Researcher: The target is an aminoglycoside phosphotransferase domain-containing protein from Streptomyces.

Target sequence: MDASVEQLLVQLHLGSLDASEVFSYPGRNDNWSGVTDTGNAVFVKRLKGNPKESLKRYQRLMSFERLMDRGQSPFPRPEFLGGDEEQRLLVFGMLDDIRSGSELAAEEEFTEATSAEAGRTVAALHRLPFLPEDFPEPDPHPYPPVEDLRSLPLEHYVNATGAFIQGWGLLQRDTALLDGLERLRATEADVAHVPIHGDLRLDQFLATDSALYVNDWEEFRLGDPARDVGAYVGEWLHRAVLRIPSQEADDAFSATLTHEEVVARGSEELTRVLPLIAAFHRGYREGGGPDDDGLVVRATSYAGWHLIDRLIASTKENGRLSAIVRAAAGIGRTALLDPRSFVSTVGLGEAA

Starting minibinder: GKLTKEEQEELNMKQIEQLIKEVKENHPEYEEVAKEKLKEIKENGEELTASNLLKYLARYAKEKGDEEFFLFLADFALRLILFNISVKRN

Co-folded model of the target and the binder:
Amino acid sequence: MDASVEQLLVQLHLGSLDASEVFSYPGRNDNWSGVTDTGNAVFVKRLKGNPKESLKRYQRLMSFERLMDRGQSPFPRPEFLGGDEEQRLLVFGMLDDIRSGSELAAEEEFTEATSAEAGRTVAALHRLPFLPEDFPEPDPHPYPPVEDLRSLPLEHYVNATGAFIQGWGLLQRDTALLDGLERLRATEADVAHVPIHGDLRLDQFLATDSALYVNDWEEFRLGDPARDVGAYVGEWLHRAVLRIPSQEADDAFSATLTHEEVVARGSEELTRVLPLIAAFHRGYREGGGPDDDGLVVRATSYAGWHLIDRLIASTKENGRLSAIVRAAAGIGRTALLDPRSFVSTVGLGEAA
Amino acid sequence: GKLTKEEQEELNMKQIEQLIKEVKENHPEYEEVAKEKLKEIKENGEELTASNLLKYLARYAKEKGDEEFFLFLADFALRLILFNISVKRN
Repeated sequence: MDASVEQLLVQLHLGSLDASEVFSYPGRNDNWSGVTDTGNAVFVKRLKGNPKESLKRYQRLMSFERLMDRGQSPFPRPEFLGGDEEQRLLVFGMLDDIRSGSELAAEEEFTEATSAEAGRTVAALHRLPFLPEDFPEPDPHPYPPVEDLRSLPLEHYVNATGAFIQGWGLLQRDTALLDGLERLRATEADVAHVPIHGDLRLDQFLATDSALYVNDWEEFRLGDPARDVGAYVGEWLHRAVLRIPSQEADDAFSATLTHEEVVARGSEELTRVLPLIAAFHRGYREGGGPDDDGLVVRATSYAGWHLIDRLIASTKENGRLSAIVRAAAGIGRTALLDPRSFVSTVGLGEAA
Repeated sequence: GKLTKEEQEELNMKQIEQLIKEVKENHPEYEEVAKEKLKEIKENGEELTASNLLKYLARYAKEKGDEEFFLFLADFALRLILFNISVKRN
């Protein structure tokens, strides 16, 4: 923990952190948490990466905080206490006794009620009022990365694993898939843009005894609300499919996966998650989320992209192109290419 | 709602037709095998369903050691499972 963190805490009148009592967690960014000598429980984040990219992420976080303040904080968030743009530092009030959405899911404690609350929260996000000056420059979402998929940029080769090259090759050779991704990107110009999270995952939900929080606003921007809805759907489908094998999905398990296991375990795991997706959608509608006729169709397409993106991500993380992740990507392909027929199938049909 | 026997049989045949269509599009070398397995299901007195066709084709894929075809069939099975769950909820 360096002097810039200490200087910011002093500037914000929060006291100082004792280096011997500070906790830090691994991740993309630097972070520190603890109780200051004046009794303030704080969480400090420094955004890492190249200067241009980290500045953008800082500015997106600040835009989120400004819109929440102006909108009278329509859903819970950690208290934002201040930041330092030059140092890419942000200070928040620390949350006690949190459990992530992934932790709840692993223990089968992510309930339909929690999922409906997630839907209401995302709806409230998408309804945040904003002014043109809140988003002074275009900030289009970079995904799906159609141009990169049609060509392999040099930076992808520099650190590419064999699995990554194989996975990109499967996608590049699939011209129908690439055309579908291009169509999905093109549709965004024709829909109303709202404030979105932009990178919604189960790990971004943080539960306490009293409230559900959403974290990681580094991709916050104006965009198609279907992106967040689709990401939520895709997260649950991906999780369900990856739980089908009796062993880790990243080993040589593909040779031992049986049809009987796919059917029996697939039925069990998918039955568990579809009610959660449906509950989210019900909460989203109850919360007054955008309800244009095409939203669920586009969200189904974005769920498809989410599953395909998970294939790419797994090749970077595991160094293997596992069979079960490929199967999940196959579901994603169908959702992307025929979303209208797949809406009810993924849990986004009419709620009772 | 619950489907009539006729509606269920129509759905079964549409799902079989879709499976064979996707085999033709993605694994054309197995199109005739799929038609032969469908005939075998009928000759064995089993119900004509996409689930049964998948079972027969998955067995064939394992016998051939064709992992790519097996993964294609697994993907279709999971999509069919999703569809069936969604129908029961409505």

Modeller: Every structure and binding outcome here is computed, and none comes from measurement.

Researcher: True or false: the binder's F70W variant is predicted to bind better than the starting design, our reference.

Modeller: False, the two are predicted to tie. F70, on the binder's helix 4, lies against target L257, T258 and H259. Tryptophan keeps L257 and T258, trades H259 for F253 and V262, and binder E67 also meets F253. This patch seems to accept either aromatic ring, so F70 stays.

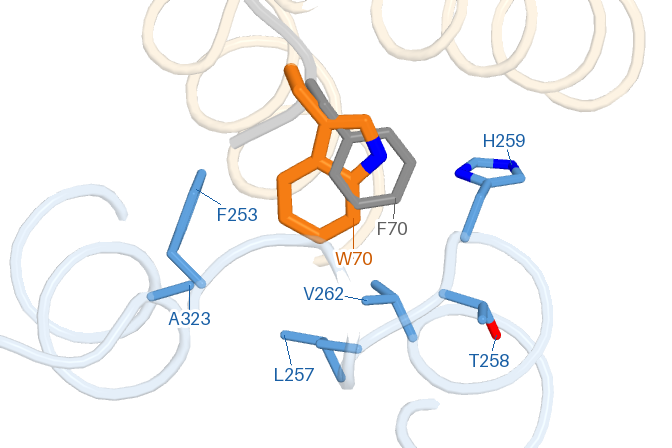
F70W near target F253, L257, T258, H259 and V262, with the old side chain gray, the new one orange and target residues blue. Each close-up shows one of several predicted models, with close polar atoms joined by dashes; the text follows the consensus of the predictions, so the two can differ.

Researcher: What happens to binding if we go with A74Y?

Modeller: It is predicted to get much weaker. A74, a turn further along helix 4, sets its methyl group against target V262. With tyrosine, no reliable bound arrangement emerges, so there are no new contacts to read. The ring probably cannot fit where the helix runs so close to the target.

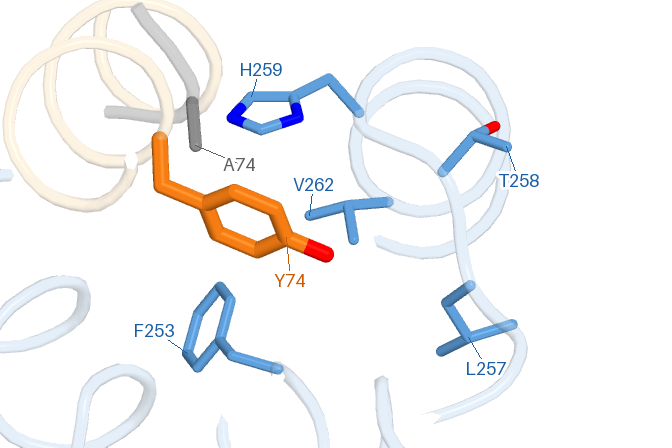
A74Y with target L257, T258, H259 and V262.

Researcher: Verdict on L71V?

Modeller: Beneficial, by prediction. Leucine and valine at this helix 4 position both touch target A323 and R326. The difference appears nearby, where binder E67 now rests against R326 and forms a salt bridge with it. The shorter side chain may leave room for those charges to meet. This variant becomes the reference.

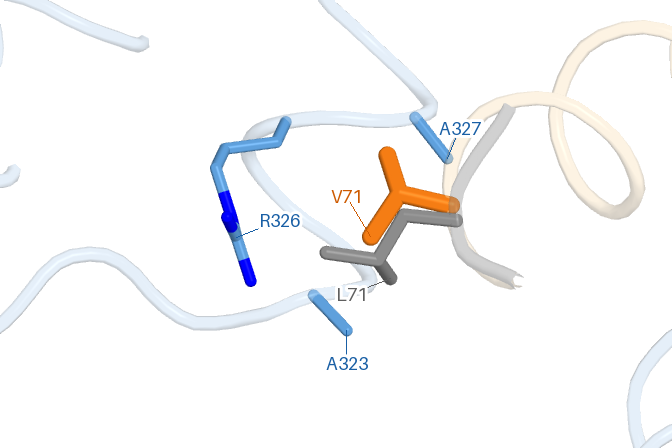
L71V with target A323, R326 and A327.

Researcher: Is D75S expected to outperform that reference?

Modeller: Yes, it is predicted to bind better. In the reference, D75 on helix 4 simply lies against target G330. Serine keeps that contact, adds A327, and hydrogen bonds to the target backbone at A327 and I331. Binder V71 now reaches A327 too. A small hydroxyl likely suits this close approach better than a carboxylate, which is costly to bury. The reference now carries L71V and D75S.

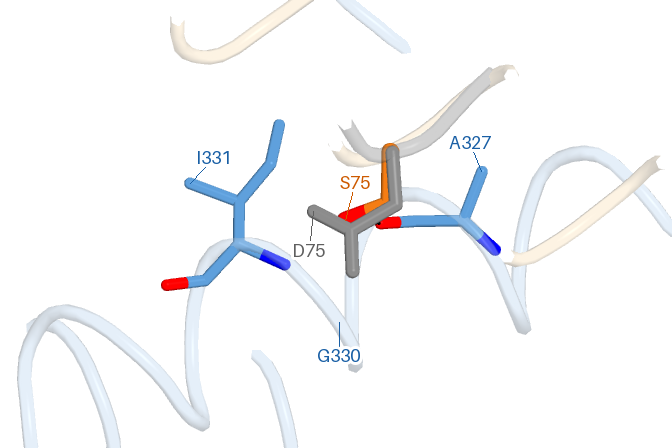
D75S with target A327, G330 and I331.

Researcher: What does L78R do to binding?

Modeller: It weakens it sharply in the prediction. L78, in the middle of helix 4, sits among target V241, I244, V262 and I331. The arginine variant has no dependable docked structure. Putting a long, charged side chain into that hydrophobic pocket is the likely problem, and leucine stays.

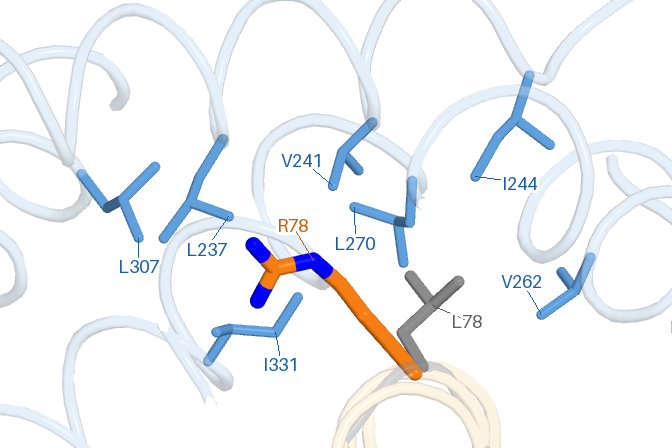
L78R laid onto the reference's pose, with target L237, V241, I244, V262, L270 and I331.

Researcher: Your verdict on I81V?

Modeller: Neutral for predicted binding. I81 on helix 4 spans target V263, G266, S267 and L270, whereas valine retains only S267. The contacts don't explain why that loss costs so little. We keep isoleucine.

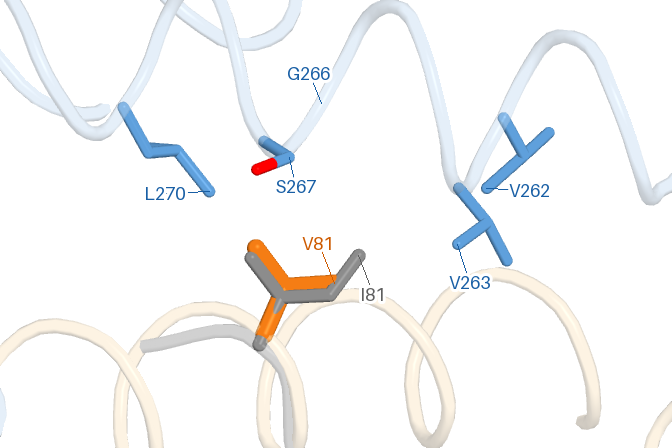
I81V with target V263, G266, S267 and L270.

Researcher: True or false: S86A would beat the reference.

Modeller: False, their computed binding is about equal. Near the end of helix 4, serine and alanine each rest on target T345. The hydroxyl has no steady hydrogen bond to the target, which may be why it is dispensable. The reference is unchanged.

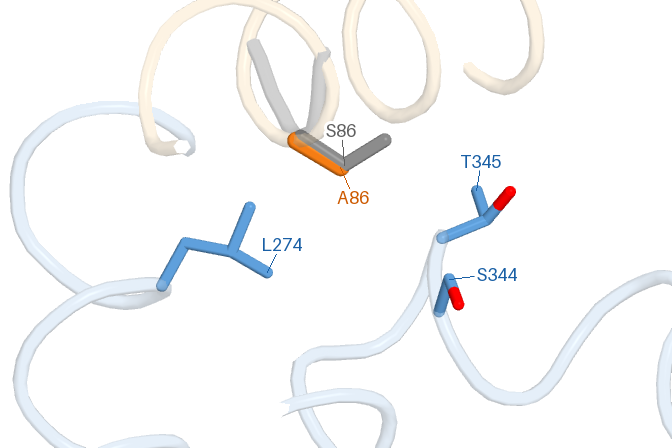
S86A with target L274, S344 and T345.

Researcher: What happens if we go with L54G?

Modeller: Predicted binding hardly moves. L54, on the binder's helix 3, only grazes target H259, as does glycine. The salt bridge from binder E68 to target R326 disappears without an evident penalty. Leucine seems to contribute little to the interface, though nothing is gained by removing it, so it stays.

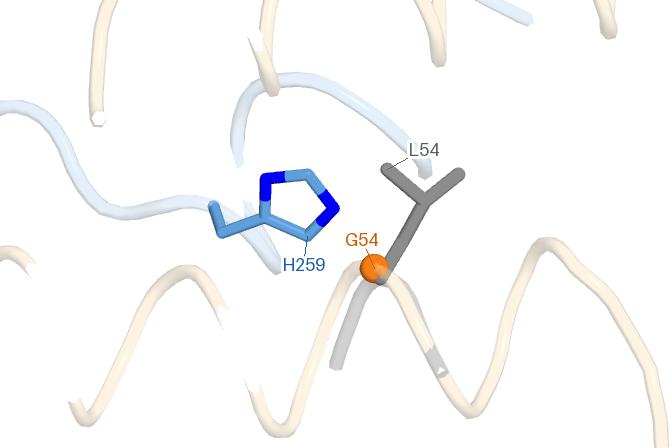
L54G with target H259.

Researcher: Verdict on N26Q?

Modeller: Neutral, as modelled. This helix 1 residue just brushes target R333, whether asparagine or glutamine. Lengthening the amide side chain creates no firm interaction, so we retain N26.

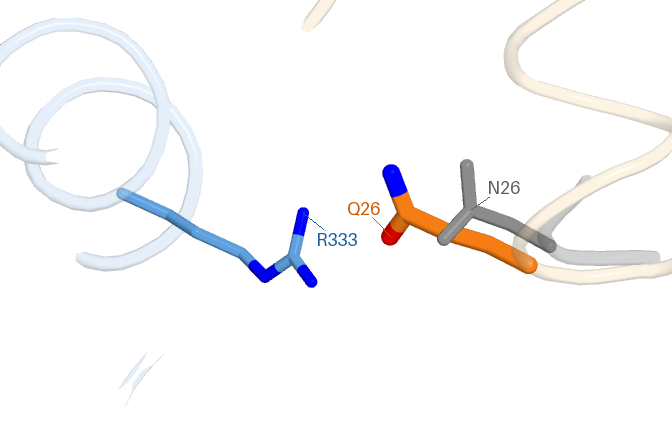
N26Q with target R333.

Researcher: Would L80V outperform the reference?

Modeller: No, the prediction is a tie. Although position 80 belongs to helix 4, neither leucine nor valine makes lasting contact with the target. Swapping one hydrophobic side chain for another there presumably leaves the binding face alone. L80 stays.

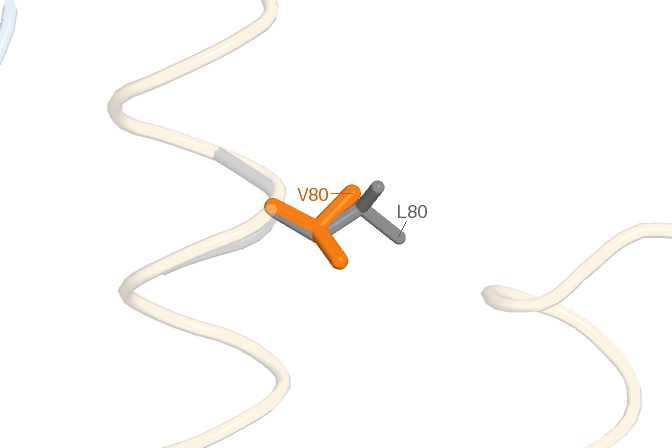
L80V, with no target residue close enough to be drawn.

Researcher: How does binding respond to K62I?

Modeller: It is expected to stay roughly the same. K62 on helix 3 hydrogen bonds to the backbone of L257, in a target loop. Isoleucine's side chain cannot make that bond and finds no steady contact in its place. The bond may be worth little because water can satisfy the same groups. The reference keeps lysine.

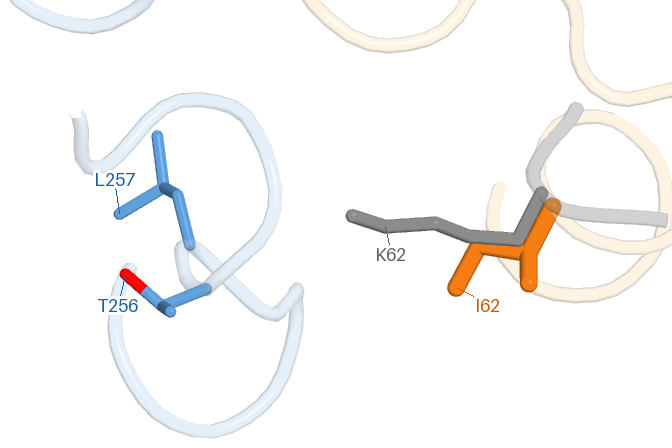
K62I with target T256 and L257.

Researcher: And the verdict on R79Q?

Modeller: Neutral in the prediction. R79 on helix 4 lies along target I331, T334 and F342 and hydrogen bonds to T334. Glutamine preserves all of this. The site appears to use a fairly long side chain with a polar tip, without needing positive charge. R79 remains.

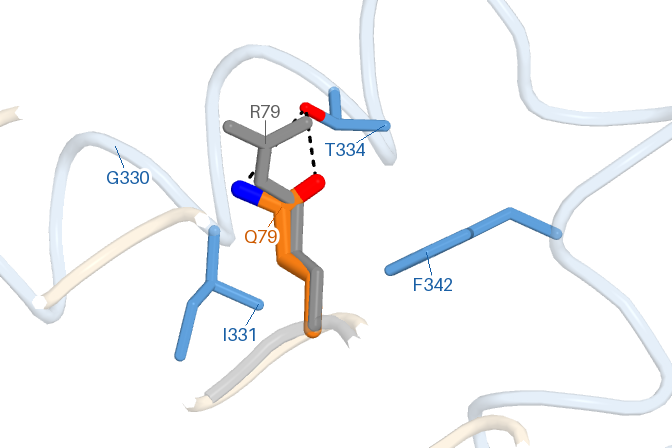
R79Q with target I331, T334 and F342.

Researcher: True or false: L54I would bind better than the reference.

Modeller: False, they are predicted to be level. Isoleucine turns leucine's glancing touch on target H259 into proper packing, while binder E68 again loses its salt bridge to target R326. Since glycine also ties, the simplest inference is that this helix 3 side chain matters little for binding. We keep L54.

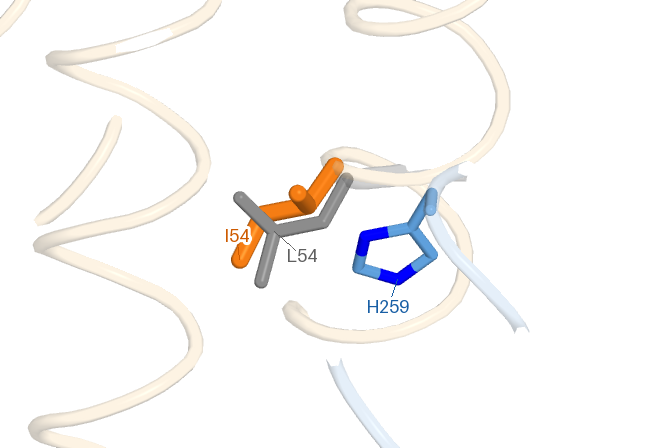
L54I with target H259.

Researcher: What happens to binding with A77F?

Modeller: It is predicted to fall steeply. A77 on helix 4 only skims target H259 and V262. Phenylalanine presses against V262 and V263, but other contacts go: binder A74 leaves target V262, binder K62 loses its hydrogen bond to target L257, and the bridge between binder E68 and target R326 breaks.

Those polar links were each lost in other variants without clear harm, so the likelier cause is the ring wedging the helix out of position. Alanine stays.

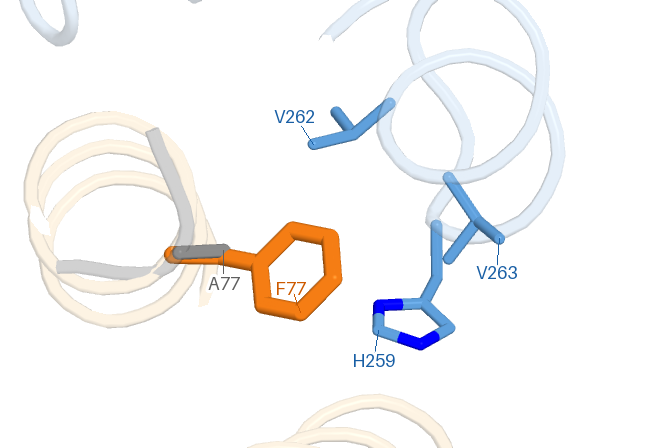
A77F with target H259, V262 and V263.

Researcher: Verdict on L82F?

Modeller: Detrimental to predicted binding, though less so than A77F. L82 on helix 4 nestles among target L237, L270, L274 and T345. Phenylalanine keeps these and adds V346, while binder E68 loses its bridge to target R326. The position 54 variants tolerated that loss, so it is hardly a full explanation. The rigid ring may fit this pocket less comfortably than leucine despite touching more of it, and L82 is retained.

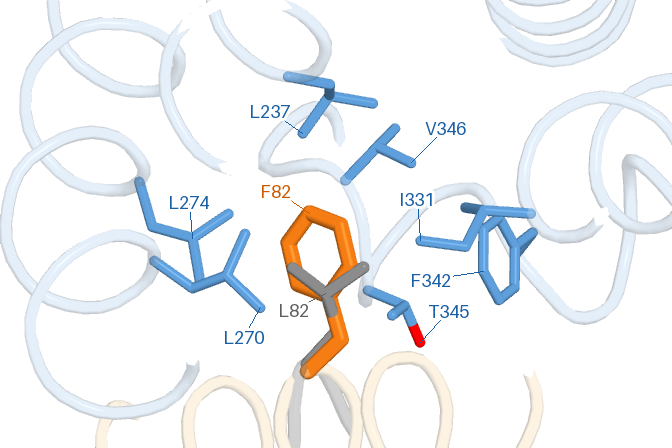
L82F with target L237, L270, L274, T345 and V346.

Researcher: Which design comes out best overall?

Modeller: The one carrying L71V and D75S. It is predicted to bind better than the starting design, with a confidently modelled interface.

Final sequence: GKLTKEEQEELNMKQIEQLIKEVKENHPEYEEVAKEKLKEIKENGEELTASNLLKYLARYAKEKGDEEFFVFLASFALRLILFNISVKRN

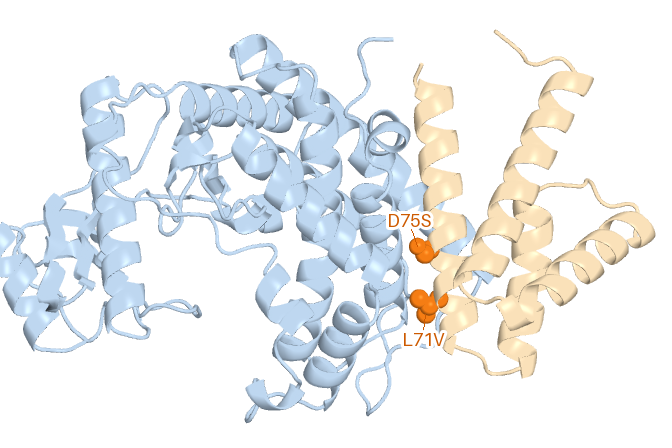
The final complex, with the target pale blue, the binder pale orange and the replaced side chains at 71 and 75 as orange spheres.

Researcher: What does this target want from a binder?

Modeller: The predictions favor a helix lying closely against the target's helices, with a hydrophobic face. Binder helix 4 provides it. L78 occupies the pocket around target V241, I244, V262 and I331, and L82 the one around L237, L270 and L274. Leucine is preferred to arginine at the former and to phenylalanine at the latter. Binder I81 and I85 extend this face, although valine serves at 81 and no replacement tests 85.

Where the helix comes close, small side chains are favored: alanine at binder 74 and 77, valine at 71, and serine at 75, where it can hydrogen bond to the target backbone. Binder 70 accepts phenylalanine or tryptophan, and 79 accepts arginine or glutamine beside target T334.

Charged partners complete the modelled interface, with binder E67 and E68 pairing with target R326, and binder R89 with target E350, though none is tested by direct replacement. Binder K55 and A58 on helix 3 rest on target H259. Positions 26, 54, 62, 80 and 86 of the binder tolerate the replacements tried.

The predictions argue against charge in the pocket at 78 and against aromatic bulk at 74, 77 or 82, even when the larger side chain touches more of the target.